# Side-chain replacements in a nanobody designed against CpdA

The target was the 3',5'-cyclic adenosine monophosphate phosphodiesterase CpdA.

Target sequence: MIVLTDLHLLPEGGRIIGLDPFGRVAAAIAHINAHHPDAERVIVTGDLTHRGDAASYERVRELLGRLVVPCSIMLGNHDDRDAFFTAFPGAPRDRNGFAQHVTTVGGYRLVMLDTIKDRSPAGTLCDRRLAWLDEALADRAPAIVFMHHPPHPTGFAGMDAIALDNGDAFHALAARAGNVRLVVAGHVHRTISGVYNGLPFAVFKSPVHQQPMVLDAGDTSLSVDEPGAYGILLLGERGVTVHTDDFALTTAAATY

Starting nanobody, numbered sequentially along the chain: EVQLVESGGGVVQPGGSLRLSCAASGFTFSYHIMYWYRQAAGIERELIASISVFGVTVYVDSVKGRFTISRDNSENTMYLQMNSLRAEDTGLYYCTALYNDGFVYDDNNPKYWGQGTLVTVSS

The two are predicted to dock like this:
């Protein structure tokens, strides 16, 4: 299973720190098609667009239509819910209109959350989204929870200030359910892994632009041109193995 | 009623060519990723070629350069042109369709399979 995040697509000609998001996402997709054509799913963990505009969603459609692997997409703080559902009217949504859904791959429940907080770069899970999550976990099958905003600190002070604003409520729910095996997030544009309150997590880089590697940095407007990557989840009977693929670094294998 | 019907299989000598067709009906063909699988006797089905909603093609190494997948959305038909056939290409060839309107996959969008067409490459 492939995890792609923080695409930040713009209308034609748009750039971020001189980088072309369309070209970089196209390269990631070409790499996935070439190297992982038998993957079960590509999960895109939000920030599909930089500004949540209709033109950018048409470019999302163009790029994702190039995948030969089935795709599930989620929203981040740069996305607009109404514009997204206008562009993708068949996209799943819960009974309250949030971009949340559950599917099953390899005996795992894949639980995809909508962490958009209205008029904020931070995320939230309101009471209705938490109630939906509680129901989604009720069958006690092993679950992987995908969410744009990390529900835990990452050590980047600025990004931690705009993470999930009620991460404690998420963790209390997950602890009561007892079947969450991994949390997968985006938002930060860095490769981060660890355990928080006994719950393993993984955060992946963008294919486009990255958070500077300066711990305790407070300025969330800074970005760097470090090589893009995407995540790989290997779903096994006894657990999940997490990899990253530095797709932007193209090298031939050689015998050593 | 959803139907995928493969045709064009047969017996061919090594080095020969065949063109397989997959005729689709009962669903919106242009919203589906299309695949060719093959199954040799006693082996699991293997993915050999894929074509995206927008016509991007991918092949496994064993067929790359010899096989060409294509689609005609106006005819609701996928093709597999097989050139330079080898004995190991012998098997039952299936087409399959998977709904992907750019990003939507869930258990309510089923994967469809054809019945298969037999290809025999005999020396």
């Amino acid at each position: 299973m492939i995890v792609l995040t923080d695409l930040h697509l713009l209308p034609e000609g748009g750039r971020i720190i001189g980088l072309d998001p369309f070209g970089r996402v196209a390269a990631a997709i070409a790499h996935i098609n070439a190297h992982h054509p038998d993957a079960e799913r590509v999960i895109v963990t939000g920030d599909l667009t930089h500004r949540g505009d209709a033109a950018s969603y048409e470019r999302v459609r163009e790029l994702l239509g190039r995948l030969v692997v089935p795709c599930s997409i989620m929203l981040g703080n740069h996305d607009d819910r109404d514009a997204f559902f206008t562009a993708f009217p068949g996209a799943p949504r819960d009974r309250n209109g949030f971009a949340q859904h559950v599917t099953t791959v390899g005996g795992y429940r894949l639980v995809m959350l909508d962490t958009i907080k209205d008029r904020s770069p931070a995320g939230t899970l309101c009471d209705r989204r938490l109630a939906w999550l509680d129901e989604a976990l009720a069958d006690r099958a092993p679950a992987i929870v995908f969410m744009h905003h990390p529900p835990h600190p990452t050590g980047f002070a600025g990004m931690d200030a705009i993470a999930l604003d009620n991460g404690d409520a998420f963790h209390a729910l997950a602890a009561r359910a007892g079947n969450v095996r991994l949390v997968v997030a985006g938002h930060v544009h860095r490769t981060i892994s660890g355990v928080y309150n006994g719950l393993p997590f993984a955060v992946f880089k963008s294919p486009v632009h990255q958070q500077p590697m300066v711990l305790d940095a407070g300025d969330t407007s800074l970005s760097v041109d470090e090589p893009g990557a995407y995540g790989i989840l290997l779903l096994g009977e006894r657990g999940v193995t997490v990899h990253t693929d530095d797709f932007a670094l193209t090298t031939a294998a050689a015998t050593y | 009623e959803v139907q995928l019907v493969e045709s064009g299989g047969g017996v061919v000598q090594p080095g020969g060519s065949l063109r397989l067709s997959c005729a689709a009906s009962g669903f919106t063909f242009s919203y589906h990723i299309m695949y060719w699988y093959r199954q040799a006797a006693g082996i699991e089905r293997e993915l050999i070629a894929s074509i995206s909603v927008f016509g991007v093609t991918v092949y496994v190494d064993s067929v790359k350069g010899r096989f060409t997948i294509s689609r005609d959305n106006s005819e609701n038909t996928m093709y597999l042109q097989m050139n330079s056939l080898r004995a190991e290409d012998t098997g039952l060839y299936y087409c399959t369709a998977l709904y992907n309107d750019g990003f939507v996959y869930d258990d309510n969008n089923p994967k469809y399979w054809g019945q298969g067409t037999l290809v025999t490459v005999s020396s």

Every structure and binding outcome described here was predicted by computation, and none was measured.

1. The S52L replacement severely compromised predicted affinity for the target. In CDR2 of the starting binder, S52 hydrogen-bonded to the backbone of target G65 and lay against R66 and V68. With leucine there, the nanobody could not be placed on the target with confidence. Leucine lacks a hydroxyl and needs much more room, so it probably both removed a polar anchor and crowded a close-fitting spot. The starting design remained the current lead.

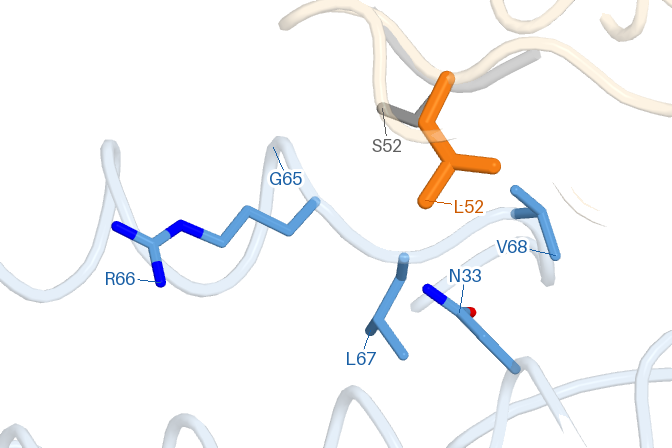
S52L laid onto the earlier design's pose, with the old side chain in gray, the new one in orange and target residues N33, G65, R66, L67 and V68 in blue. Throughout, dashed lines are the polar contacts of just the one model drawn; a bond that most other predictions lack is treated as absent in the text.

2. L98R, in CDR3, can be thought of as an upgrade to predicted binding. The leucine had simply rested on target P70. Arginine preserved that contact and reached target E40, forming a salt bridge with its side chain and a hydrogen bond with its backbone. These additions apparently outweighed the approach to the like charge of target R41. The variant became the current lead.

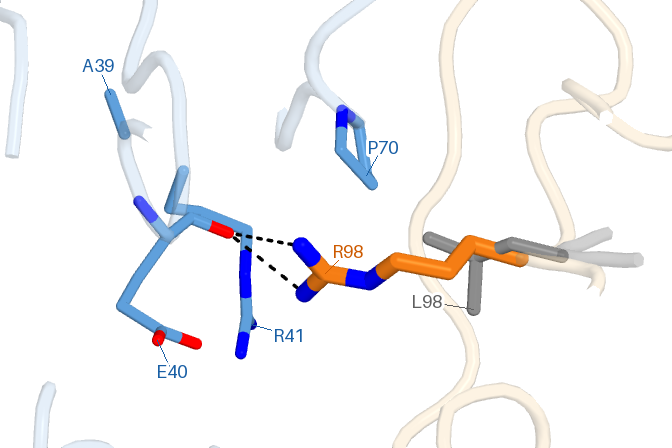
L98R with target residues A39, E40, R41 and P70.

3. It was through G102I and K111R that the binder was modified, and its predicted affinity rose. G102 had only grazed target R61 and C71, whereas isoleucine settled against a hydrophobic cluster of target L64, C71, I73 and F88. Nearby, binder F103 gave up its contact with L64, and binder Y105 gained one with target H101. Neither lysine nor arginine at position 111 held a steady contact at this stage. The new nonpolar packing was the likelier cause, although the trial did not separate the replacements. Both were carried forward.

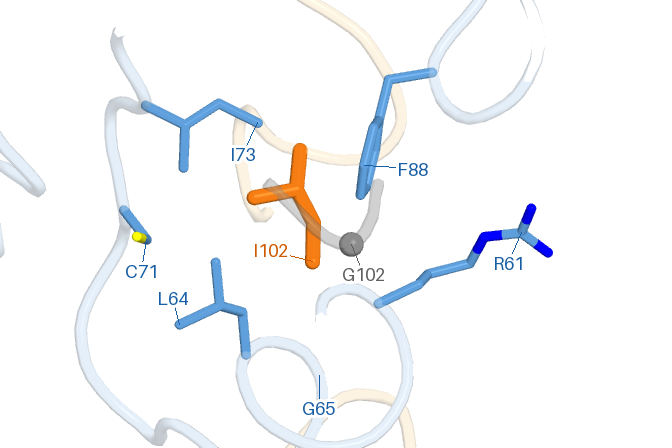
G102I with target residues R61, L64, G65, C71, I73 and F88.

4. The N100L replacement spared predicted affinity, leaving it about the same as that of the current lead. In CDR3, the asparagine's hydrogen bond to the backbone of target L64 gave way to leucine packing against target C71. Binder Y35 also gained packing on target V68, while binder F103 lost touch with target G65. The gains and losses may have offset each other, and N100 was retained.

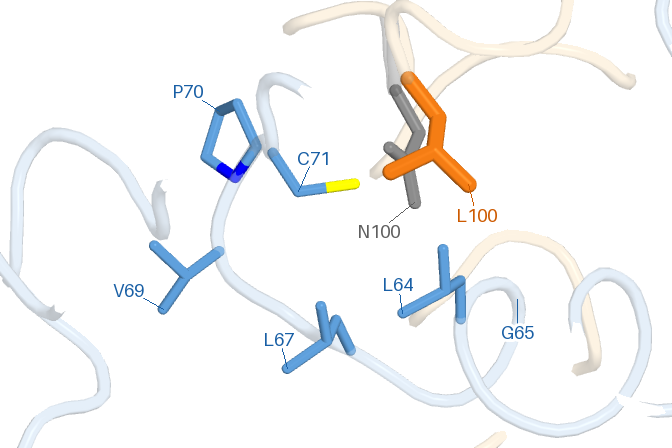
N100L with target residues L64, G65, L67, V69, P70 and C71.

5. Y99A amounted to an upgrade in modelled binding. This CDR3 position made only glancing contact with target P70, as either tyrosine or alanine, and the gain elsewhere was packing of binder Y35 on target V68. The same gain had brought no benefit in trial 4, so the contacts did not explain the result. Y99A joined the current lead.

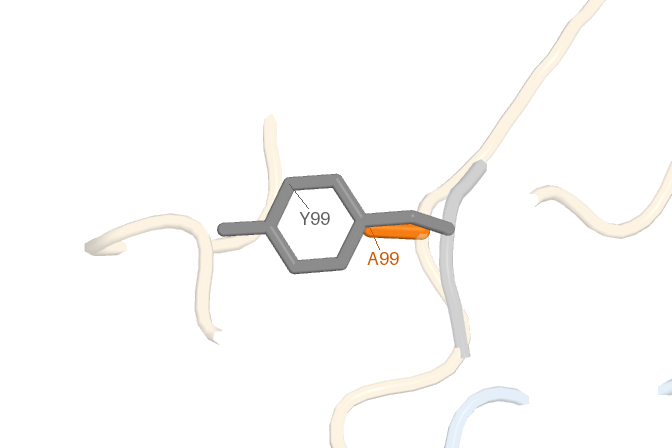
Y99A, with no target residue near enough to be drawn.

6. With I51A the binder was modified in CDR2, and its computed affinity held steady. Although its neighbours S50 and S52 engaged the target, residue 51 scarcely reached target V68 before or after the change. The bulk of the isoleucine therefore seemed to matter little to recognition. The replacement was not kept.

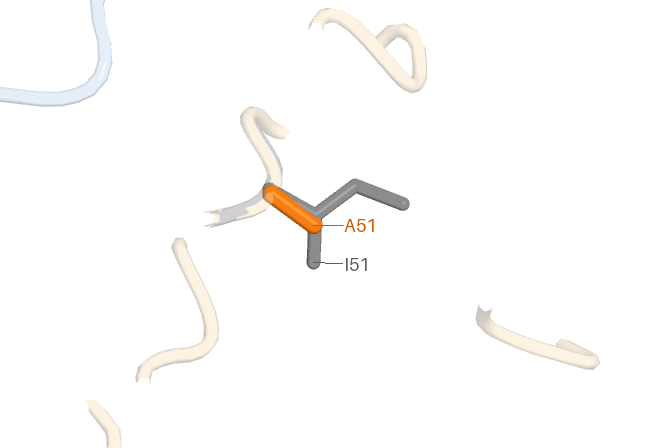
I51A, with no target residue near enough to be drawn.

7. The paired replacements D107P and P110T boosted predicted affinity. D107 had merely brushed target V102, while P107 formed a main-chain hydrogen bond with the backbone of T104, in a target strand. Position 110 had no steady contact in either form, but binder N109, lying between the edited sites, now hydrogen-bonded to target E40 and R41 and leaned on V105. Because proline restricts the backbone, adding one and removing another plausibly reshaped this stretch of CDR3. Neither could be credited alone, and both entered the current lead.

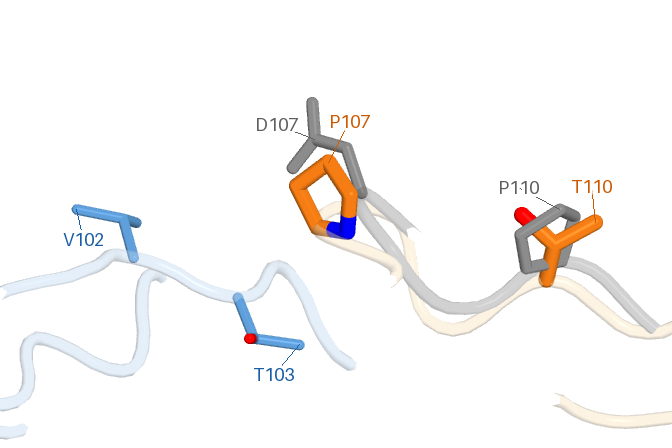
D107P and P110T with target residues V102 and T103.

8. Y105H was best regarded as a neutral edit for predicted binding. Histidine kept the tyrosine's packing against target P92 and H101 but lost its hydrogen bond to the backbone of V102. Contacts with target C71 and I73 passed from binder I102 to binder D101, and binder V53 came against target G65. A smaller ring appeared adequate here, perhaps helped by those adjustments. The current lead kept Y105.

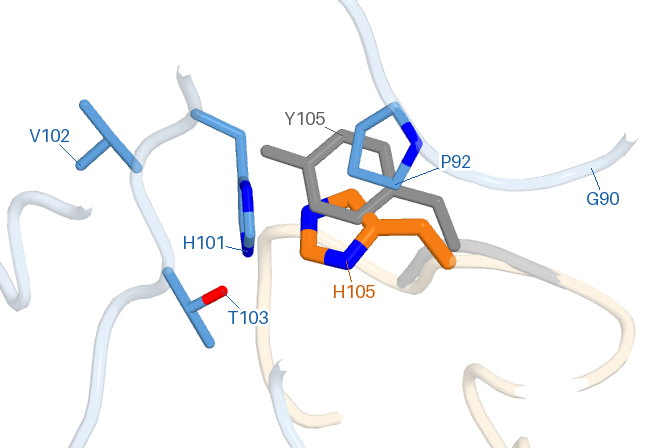
Y105H with target residues G90, P92, H101, V102 and T103.

9. It was through I51P that the binder was altered, and its predicted affinity fell. Proline, like isoleucine, hardly touched target V68, and binder S52 even gained a hydrogen bond to the backbone of target R66, so the contacts did not account for the decline. Since alanine had been tolerated, the likelier cause was proline's constrained ring and missing amide hydrogen, which could disturb the strand leading into the CDR2 loop. The variant was set aside.

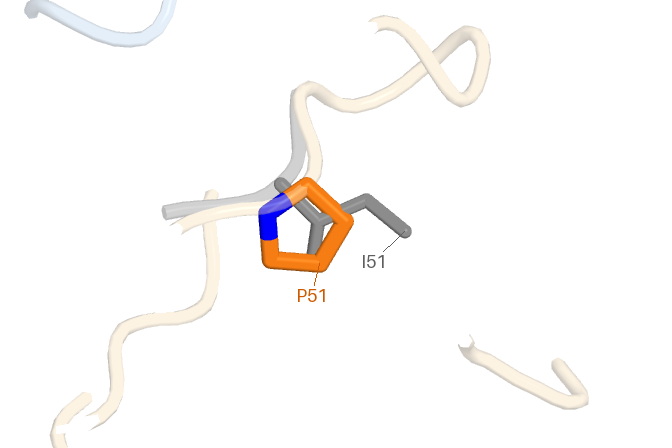
I51P, with no target residue near enough to be drawn.

10. Together, D101S and R111D compromised predicted affinity. In the current lead, binder D101 formed a salt bridge with target R41, and binder R111 by now formed one with target E40. S101 instead hydrogen-bonded to the backbone of target C71, and D111 found no steady partner. Binder N109 also lost its hold on target E40 and V105, as did binder I102 on C71. The loss of charge pairing with E40 and R41 was a reasonable explanation, though the cost could not be divided between the replacements. Neither was adopted.

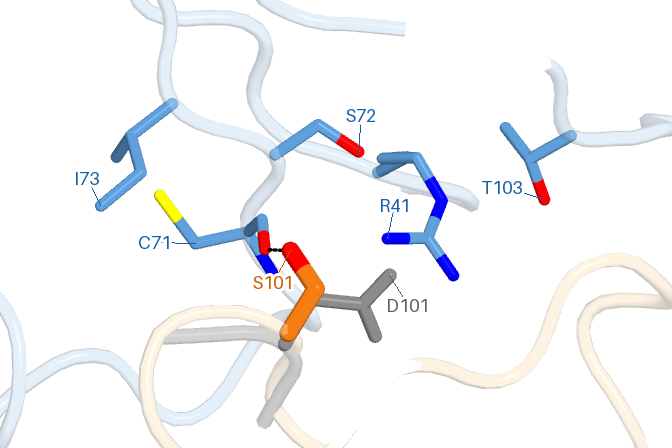
D101S with target residues R41, C71, S72, I73 and T103.

11. F54N can be read as neutral for modelled binding. The phenylalanine in CDR2 had lain along a target helix, against R61, E62 and G65. Asparagine kept the packing and main-chain hydrogen bond with G65 and added a hydrogen bond to the backbone of E62, while binder V58 drew away from target P37. The broad aromatic contact seemed dispensable, but the current lead was left unchanged.

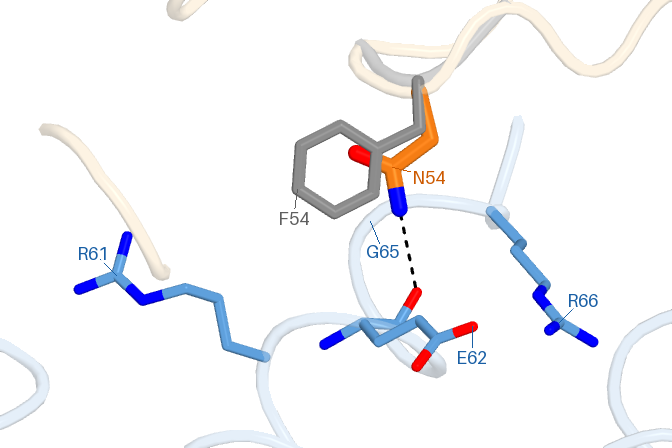
F54N with target residues R61, E62, G65 and R66.

12. The binder was modified through N100S, and its expected affinity held steady. Serine lost the asparagine's hydrogen bond to the backbone of target L64 and made no lasting contact in its place. Read alongside N100L, this suggested that the bond contributed little, since it could go even without compensating packing. N100 again stayed.

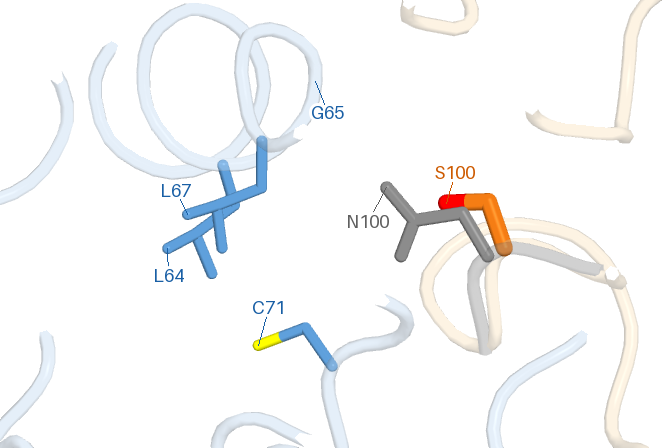
N100S with target residues L64, G65, L67 and C71.

13. The I33F and N100Y replacements sharply compromised predicted affinity. In CDR1, F33 covered target V68, V69 and P70 as isoleucine had, while Y100 kept a hydrogen bond to the backbone of target L64 and added packing on C71. The losses appeared in CDR2: binder S52 parted from target R66, and binder F54 lost its contact with target E62 and its main-chain hydrogen bond with G65. One or both larger rings may have propped the binder away from the helix, but this trial could not tell which. Both were rejected.

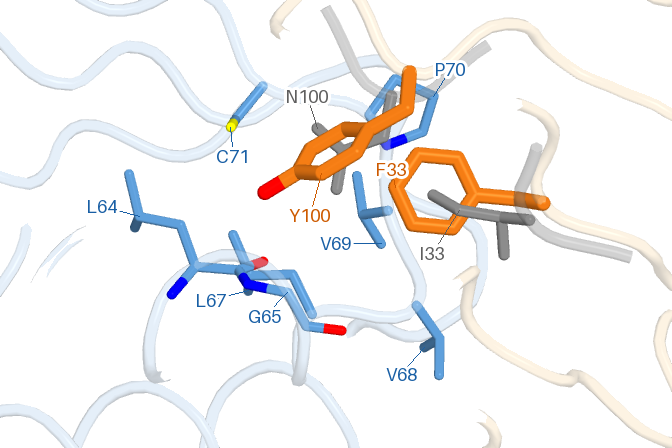
I33F and N100Y with target residues L64, G65, L67, V68, V69, P70 and C71.

14. I33Y represented a downgrade to predicted binding. Tyrosine maintained the packing on target V68, V69 and P70 and added a hydrogen bond to the V69 backbone. Yet binder S52 again left target R66, binder F54 again lost its main-chain bond with target G65, and contact with target C71 shifted from binder I102 to D101. The recurring CDR2 losses suggested that an aromatic ring at position 33 was too bulky for the neighbouring loop to seat well. The current lead kept I33.

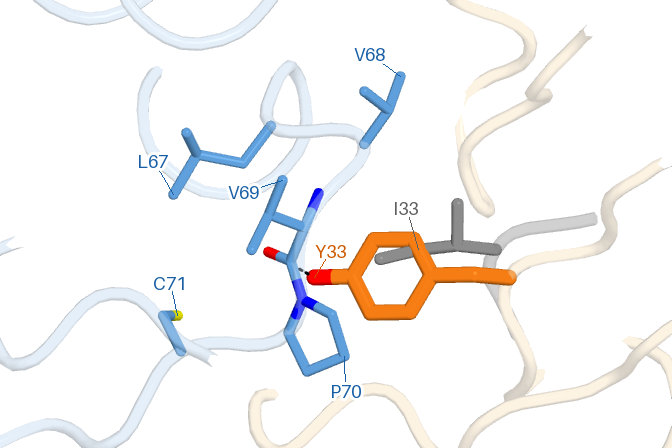
I33Y with target residues L67, V68, V69, P70 and C71.

15. It was through F54V that the binder was changed, and its predicted affinity stayed about level. Valine touched target G65 and R66, giving up the contacts with R61 and E62 and the main-chain hydrogen bond with G65. Binder V53 gained contact with G65, and binder V58 lost contact with target P37. Position 54 again appeared tolerant, which also implied that losing its main-chain bond was not enough to explain trials 13 and 14. The replacement was not carried forward.

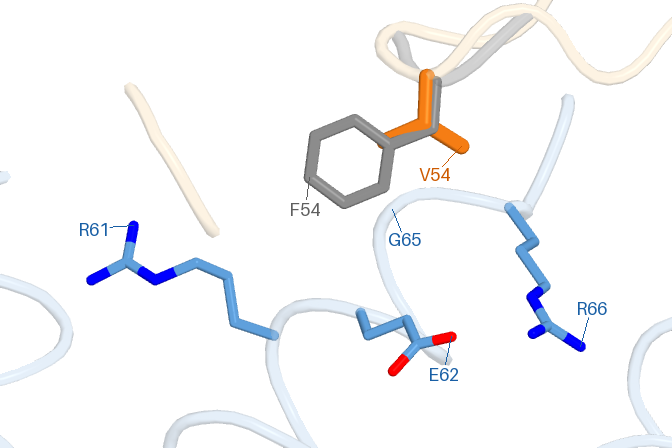
F54V with target residues R61, E62, G65 and R66.

The best design overall was the lead established in trial 7, carrying L98R, Y99A, G102I, D107P, P110T and K111R, all in CDR3. Its predicted binding was far better than that of the starting nanobody, and its interface was modelled with confidence.

Final sequence: EVQLVESGGGVVQPGGSLRLSCAASGFTFSYHIMYWYRQAAGIERELIASISVFGVTVYVDSVKGRFTISRDNSENTMYLQMNSLRAEDTGLYYCTARANDIFVYDPNNTRYWGQGTLVTVSS

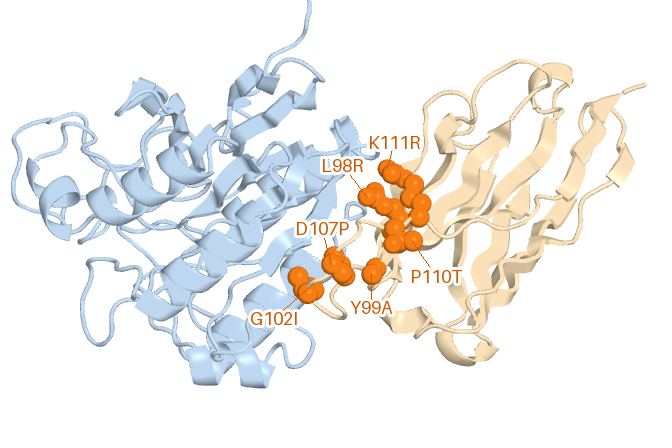
The whole final complex, with the target in pale blue, the binder in pale orange and the side chains that differ from the start as orange spheres.

The predictions favored a close fit around the target segment from G65 to P70. On the binder, this meant a small hydrogen-bonding serine at position 52 and an aliphatic isoleucine at 33. Binder Y35, L47, S50, V56 and V58 completed this side of the interface but were never varied.

In CDR3, the predictions favored a hydrophobic side chain at 102, facing target L64, C71, I73 and F88, and complementary charges around target E40 and R41: arginine at binder positions 98 and 111 and aspartate at 101, supported by hydrogen bonds from N109. Of these, only R98 was tested alone. Alanine at 99 and the combination of P107 with T110 were also preferred, possibly for their effect on loop shape.

Binder position 54 accepted asparagine or valine, 100 accepted leucine or serine, 105 accepted histidine and 51 accepted alanine, all without predicted gain. The changes to avoid, according to the predictions, were a bulky nonpolar residue such as leucine at 52, an aromatic ring at 33, proline at 51, and the combined loss of the charge partners at 101 and 111.